The target is a GIY-YIG domain-containing protein from Bacteroidota, or possibly one domain of it: MEYVVYILYSRRFDKTYVGCTSSIISRFHSHNTYATKGWTVRYRPWEVIHIAFFDTKPEALSKEKWFKTGAGRRHKDTLVQAFLKSN

The starting binder is a 122-residue nanobody: QVQLQESGGGLVQAGGSLRLSCAVSGSNFSKYALGWYRQAPGKQREFVASIMYVNNIQYRDSVKGRFTISRDNAKNTVYLQMNSLKPEDTAVYYCNAIRLFVDGDLSAAGYWGQGTQVTVSS

Here is the predicted structure of the unmutated complex.
């Protein structure tokens, strides 16, 4: 079972969103579980700037939580700057 | 659709090196996160390395410093240079390509190669 933690960036609003999902290979068509609910709808459009891979759900959830800490937010800022520099 | 074909596997002595290649056909190679997984007999498939762009590389801890992932966008190819190989690196190595995208909704596409055998003898 492949687990990923992903980061979306809203260039228009300068916002990030961190999510976690599994089973994304060759057949995954998430119909909008995250995109139609709550906070993420307000800040469309979103672009994917980061994907990290984990063998287990606890590892992925731990990383997702880390991105919400002070150190994790600083790291997200570096990922945003790298994305903007390349795009 | 995207197709992936691994090559470069084989039998090597412990301490040796191999370079795996994965040719990616189809559109928009530069939009994919590319990665390597491996599976030894009787074990679950495990992550080895991934690359989105030059400063967005991830390694499994046990291979860090020994393995190097890279990509060549002109050749639509991702590589895994494996140095200081150990018997525990013996596995079938799979290339994968993953694209996440948002067009209103979050969507994902992912593809696996067929695998290439790496055998490290002591």
């Amino acid at each position: 079972m492949e687990y990923v933690v992903y980061i979306l960036y809203s260039r228009r609003f300068d916002k990030t969103y961190v999510g976690c999902t599994s089973s994304i290979i060759s057949r995954f068509h998430s119909h909008n579980t995250y995109a139609t609910k709550g906070w993420t709808v307000r800040y469309r459009p979103w672009e994917v700037i980061h994907i990290a891979f984990f063998d287990t759900k606890p590892e992925a959830l731990s990383k997702e939580k880390w991105f919400k800490t002070g150190a994790g937010r600083r790291h997200k800022d570096t990922l945003v700057q790298a994305f903007l520099k390349s795009n | 659709q995207v197709q992936l074909q691994e090559s470069g596997g084989g039998l090597v002595q412990a301490g040796g090196s191999l370079r795996l290649s994965c040719a990616v056909s189809g559109s928009n190679f530069s939009k994919y996160a590319l990665g390597w997984y491996r599976q030894a007999p009787g074990k679950q498939r495990e992550f080895v390395a991934s690359i989105m762009y030059v400063n967005n590389i991830q390694y499994r801890d046990s291979v860090k410093g020994r393995f190097t992932i890279s990509r060549d966008n002109a050749k639509n190819t991702v590589y895994l240079q494996m140095n200081s190989l150990k018997p525990e690196d013996t596995a079938v190595y799979y290339c994968n390509a993953i694209r996440l995208f948002v067009d209103g909704d979050l969507s994902a596409a992912g593809y696996w190669g067929q695998g290439t055998q790496v055998t490290v003898s002591s």

The site centres on a largely hydrophobic stretch of target strand, Val48 to Phe53, together with nearby Tyr6, Leu8, Ile24, Ile25 and Trp46. At the start, the binder's CDR2 lies along that strand and CDR3 covers the neighbouring nonpolar residues, while framework Arg45 and Arg60 form salt bridges with target Glu2 and Asp55. Numbering is sequential along each chain and follows no antibody scheme. Every structure and binding outcome here is computed, and none is measured.

In the first trial, Asn56Ile is predicted not to alter binding appreciably. The CDR2 asparagine hydrogen-bonds to target His50 and the backbone of Ile49, whereas isoleucine only grazes His50. Those bonds appear dispensable, though small contact gains in CDR3 may offset their loss. The starting binder remains the working design.

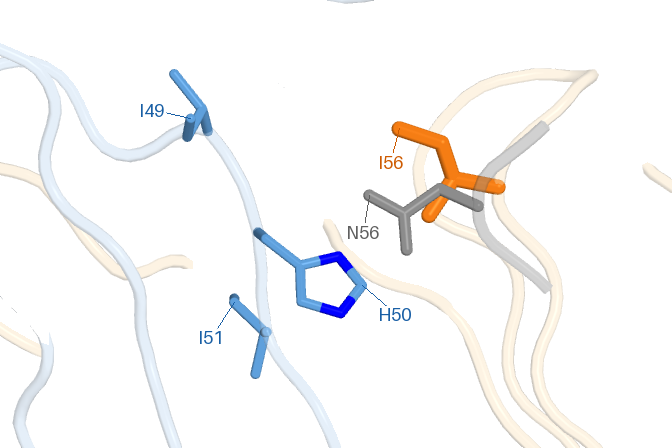
Asn56Ile beside target Ile49, His50 and Ile51, with the old side chain in gray, the new one in orange and target residues in blue. In every panel, a dashed line is a polar contact in that particular model; the text follows the consensus of the predictions, so the two can differ.

Introducing Ile98Phe is expected to raise binding to the target. In CDR3, isoleucine rests against target Ile24, Ile25 and Phe53. Phenylalanine gives up Ile24 but reaches Val4 and Ile51, and binder Ala33 also meets target Phe53. The larger ring probably fills this hydrophobic patch more completely. Phe98 enters the working design.

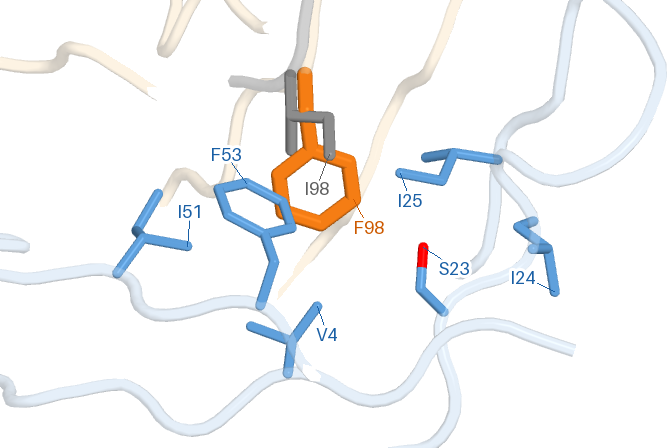
Ile98Phe among target Val4, Ile24, Ile25, Ile51 and Phe53.

For the binder carrying Phe98Asn + Gly104Leu + Tyr111Phe, predicted association is strongly disfavored relative to the working design. No reliable pose emerges, so only the old contacts offer clues. Asparagine would put a small polar group in the hydrophobic patch, leucine could constrain the turn where Gly104 bonds to target Arg44, and phenylalanine lacks the hydroxyl available to Tyr111 for bonding with target His29. Any of these could contribute, and none is kept.

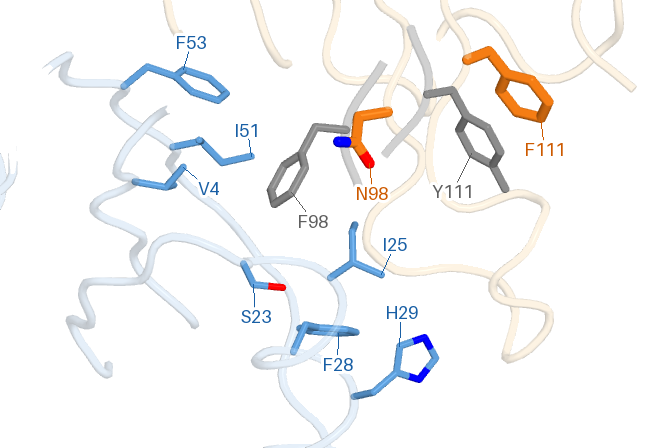
Phe98Asn and Tyr111Phe with target Val4, Ile25, His29, Ile51 and Phe53.

In this binder, Asp105Tyr + Leu106His + Ala109Leu reduces predicted binding. Tyr105 stays against target Thr33 but loses the aspartate's hydrogen bonds to Thr36. His106 bonds to target Tyr6 yet drops the backbone pairing with Tyr34, and Leu109 finds no lasting partner. Backbone bonds from binder residues 104, 108 and 110 to target Arg44, Asn32 and Ser30 also disappear. This suggests that CDR3 loosens from the target loop, and the set is discarded.

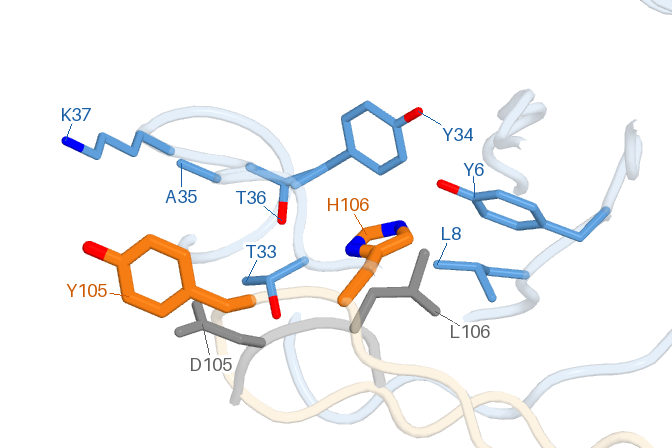
Leu106His and Asp105Tyr near target Tyr6, Thr33, Tyr34 and Thr36.

Introducing Leu100Gly + Phe101Trp + Ser107Pro is predicted to lower binding sharply. Leu100 covers target Tyr6, Val48 and Ile51, while glycine retains only a slight touch on Val48. Trp101 reaches target Leu8, but binder Val102 leaves it, and Pro107 loses the serine's hydrogen bond to target Thr33. The pose shifts, plausibly because a hydrophobic anchor is gone and proline reshapes the loop. The working design stands.

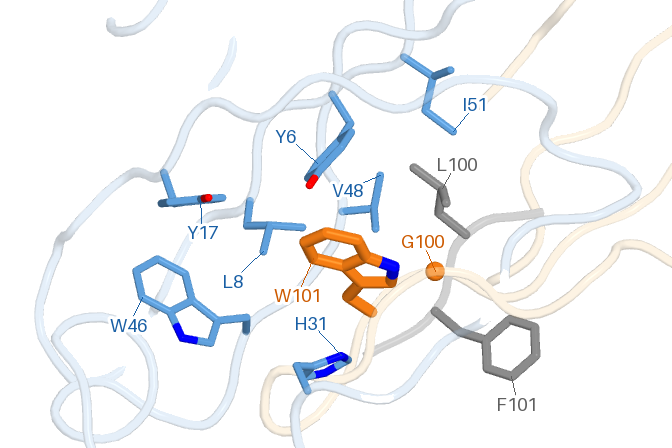
Phe101Trp and Leu100Gly near target Tyr6, Leu8, Val48 and Ile51.

With Phe98Tyr + Gly110Pro, modelled association falls far below that of the working design, and the binder has no dependable placement. Tyrosine would bring a hydroxyl into the nonpolar surroundings of Phe98. Proline restricts the backbone and has no amide hydrogen, which could break the pairing of Gly110 with target Ser30. The trial cannot separate these explanations, and both substitutions are dropped.

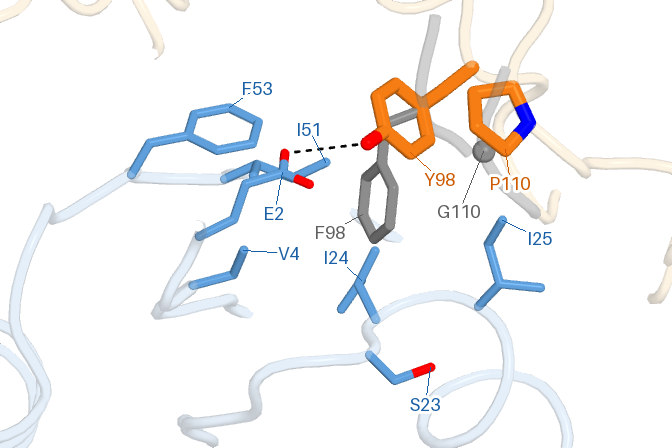
Phe98Tyr and Gly110Pro with target Glu2, Val4, Ile25, Ile51 and Phe53.

Phe101Ala + Ala109Val + Gly110Ile leaves predicted binding about the same. Phe101 only brushes target His31 and Val48, so alanine has little to lose. Val109 settles against target His31, and Ile110 adds side-chain contact with Ser30 while preserving the backbone bond. Position 110 therefore seems not to require glycine. With no net gain, the set is not adopted.

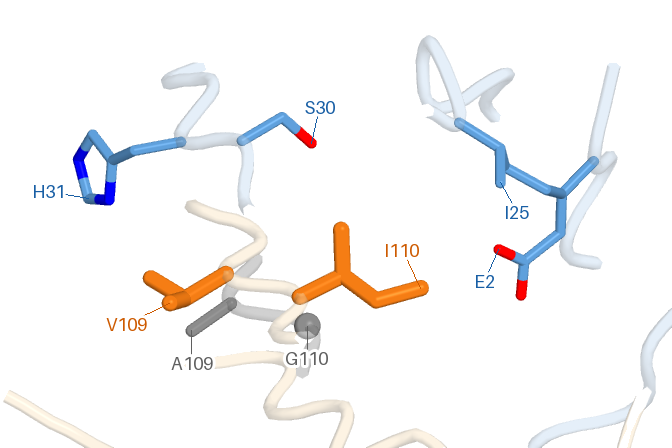
Gly110Ile and Ala109Val near target Glu2, Ile25, Ser30 and His31.

Introducing Ser50Lys + Leu106Phe is expected to lower binding. Phe106 keeps the backbone bond with target Tyr34 and spreads onto Leu8, Tyr17, Thr36 and Trp46, but it leaves Tyr6, and binder Phe98 slips off target Ile25. In CDR2, Lys50 meets target Phe53 as serine does, now with a charge beside a hydrophobic surface. Either that charge or the bulkier ring could outweigh the wider contact. Neither is carried forward.

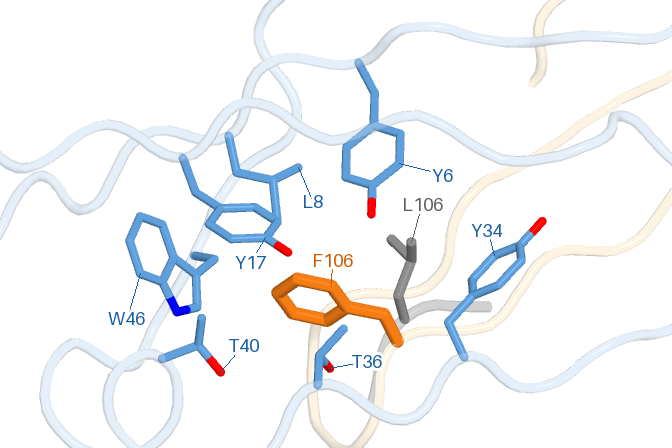
Leu106Phe among target Tyr6, Leu8, Tyr17, Tyr34, Thr36 and Trp46.

For the binder carrying Tyr111His, computed association is on par with the working design. Both side chains lie against target His29 and hydrogen-bond to it, so one polar ring appears able to stand in for the other. Tyr111 stays.

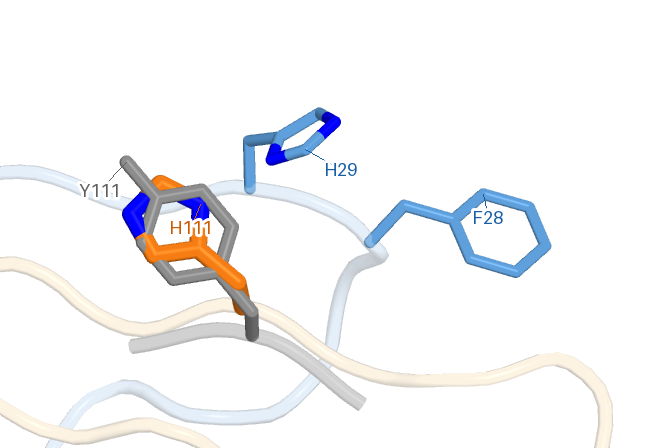
Tyr111His beside target Phe28 and His29.

In this binder, Asn55Ala has no clear effect on predicted binding. Neither residue makes a persistent contact from this CDR2 position, which fits the result. The model also loses the contacts of binder Phe98 with target Ile25 and binder Asp105 with target Thr36, apparently at little cost. The working design is unchanged.

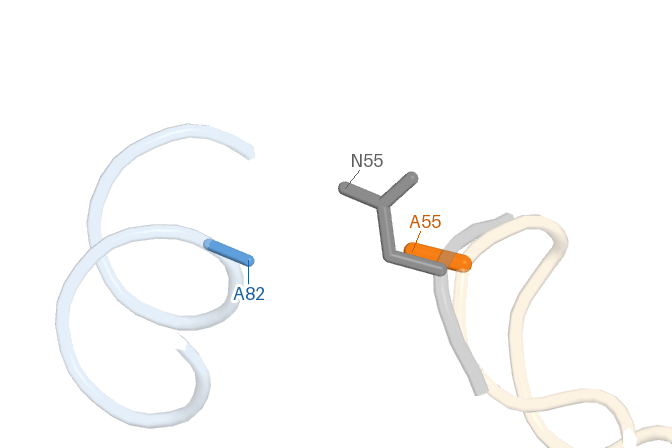
Asn55Ala near target Ala82.

Introducing Ala108Leu is predicted to lower binding greatly. Leucine keeps the backbone bond to target Asn32 and adds contact with Tyr34. The only loss is the bond from binder Asp105 to target Thr36, which also vanishes in neutral trials. The contacts do not explain so large a drop, and the substitution is not adopted.

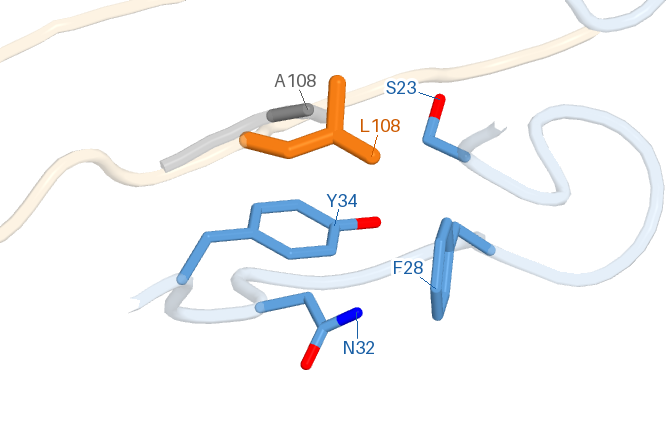
Ala108Leu near target Ser23, Phe28, Asn32 and Tyr34.

For the binder carrying Met52Phe + Ala109Gln, predicted association is favored over the working design. Methionine touches target His50 and Ile51, and phenylalanine extends that coverage to Val48 and Ile49. Gln109 turns a glancing contact with target His31 into packing and a hydrogen bond, while binder Tyr53 gains target Phe83. A broad ring on the hydrophobic strand and an amide beside histidine are both plausible contributors. Both join the working design.

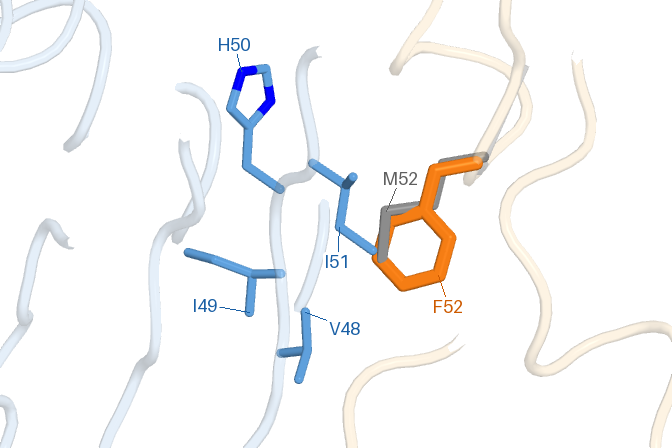
Met52Phe against target Val48, Ile49, His50 and Ile51.

In this binder, Tyr53Arg + Ala108Leu + Gly110Arg boosts predicted binding. Arg53 retains the tyrosine's bond to the target Val48 backbone and its contact with Phe83, though it leaves Ile49. Leu108 nestles against target Thr21 and Tyr34. Arg110 keeps the backbone pairing with target Ser30, bonds to Ser23 and forms a salt bridge with Glu2. Framework Arg45 gives up its own bridge to that glutamate and joins binder Tyr37 against target Ile25.

All three are carried forward, although no single one can take the credit. Ala108Leu is very costly alone in the earlier design, so either its effect depends on its neighbours or the other substitutions more than compensate.

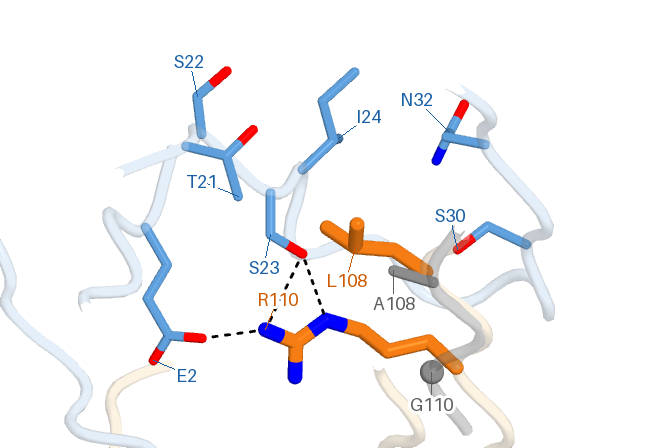
Ala108Leu and Gly110Arg near target Glu2, Thr21, Ser23, Ser30 and Asn32.

Introducing Arg53His is expected to lower binding. Histidine touches target Ile49 but loses both the Val48 backbone bond and the Phe83 contact, and CDR3 sheds contacts with target Thr33 and Thr36. Tyrosine and arginine can each span Val48 and Phe83, which suggests that histidine is too short. Arg53 stays.

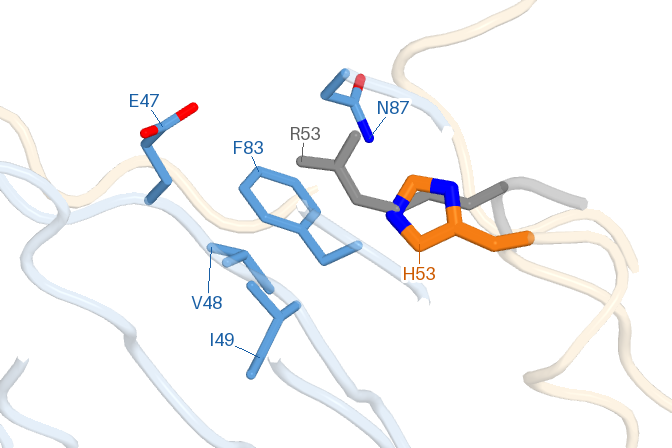
Arg53His near target Glu47, Val48, Ile49 and Phe83.

With Phe52Leu + Asn55Ala + Gln109Val, modelled association is much weaker than for the working design. Leu52 holds only target His50 of the stretch that phenylalanine covers, Val109 loses target His31, and Ala55 gives up a faint touch on target Ala82. Binder Arg53 and Asn56 also lose their backbone partners, target Val48 and Ile51, though Asn56 finds Ile49 instead. Since Ala55 and Val109 both appear in earlier neutral trials, the lost ring is the likeliest cause, but it is not isolated. The set is discarded.

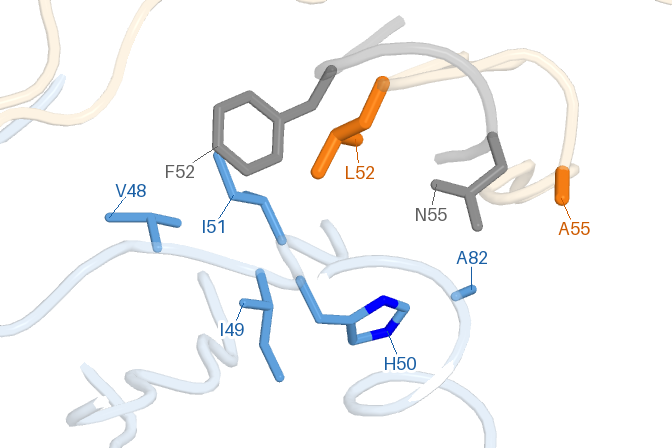
Phe52Leu and Asn55Ala along target Val48 to Ile51 and near Ala82.

In this binder, Leu108Arg severely reduces predicted binding. Leucine rests on target Thr21 and Tyr34 and pairs its backbone with Asn32, while arginine makes no stable contact. The pose shifts, binder Tyr37 and Arg45 leave target Ile25, and binder Glu46 approaches the like-charged target Asp55. A long, charged side chain seems to be poorly accommodated here, so Leu108 stays.

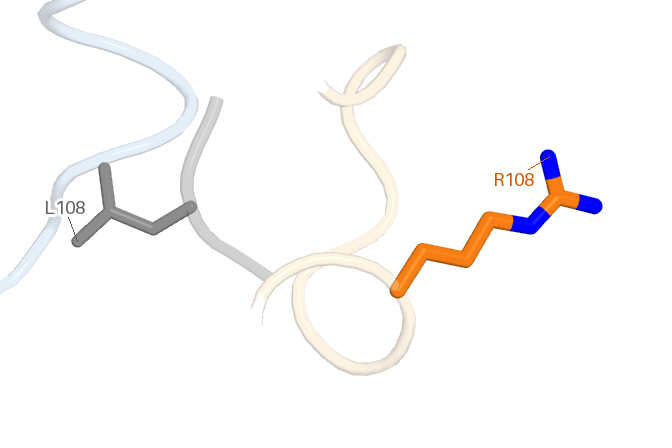
Leu108Arg, with the old binder laid onto the new pose and no target residue close enough to be drawn.

The best design overall carries Met52Phe + Tyr53Arg + Ile98Phe + Ala108Leu + Ala109Gln + Gly110Arg. It has a confidently modelled interface and is predicted to bind far better than the starting binder: QVQLQESGGGLVQAGGSLRLSCAVSGSNFSKYALGWYRQAPGKQREFVASIFRVNNIQYRDSVKGRFTISRDNAKNTVYLQMNSLKPEDTAVYYCNAFRLFVDGDLSLQRYWGQGTQVTVSS

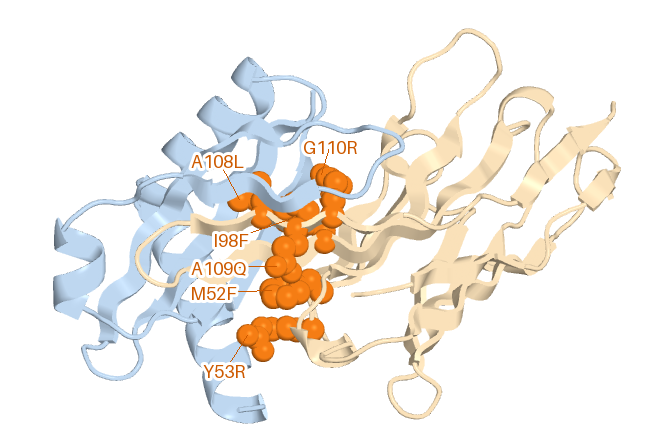
The whole final complex, with the target in pale blue, the binder in pale orange and side chains that differ from the start as orange spheres.

Against this target, the predictions favor broad hydrophobic coverage of the strands. Phenylalanine at binder position 98, against target Val4, Ile51 and Phe53, is the one gain shown by a lone substitution. The best design also places phenylalanine at 52 along target Val48 to Ile51, and aliphatic residues at 100, 102 and 106 over target Tyr6, Leu8, Tyr34 and Trp46. Position 53 appears to need a long hydrogen-bonding side chain that reaches both the target Val48 backbone and Phe83.

The models also favor a CDR3 whose backbone pairs with target Ser30, Asn32 and Tyr34 through positions 110, 108 and 106. Gln109 beside target His31 and Arg110 facing target Glu2 each belong to a successful combination, and the framework adds Arg60 against target Asp55 and Trp112 against target Ile25 and Phe28. Leu108 is supported only in this later context. Positions 55, 56, 101 and 111 look tolerant of the conservative or nonpolar changes seen in neutral trials.

The clearest things to avoid are histidine at 53, arginine at 108 and leucine at 108 on its own. On the weaker evidence of combined substitutions, the predictions also disfavor polar groups at 98, lysine at 50, leucine at 52, glycine at 100, rings at 106 and proline at 107 or 110. Added contacts alone are a poor guide, since some substitutions touch more of the target and still lower predicted binding.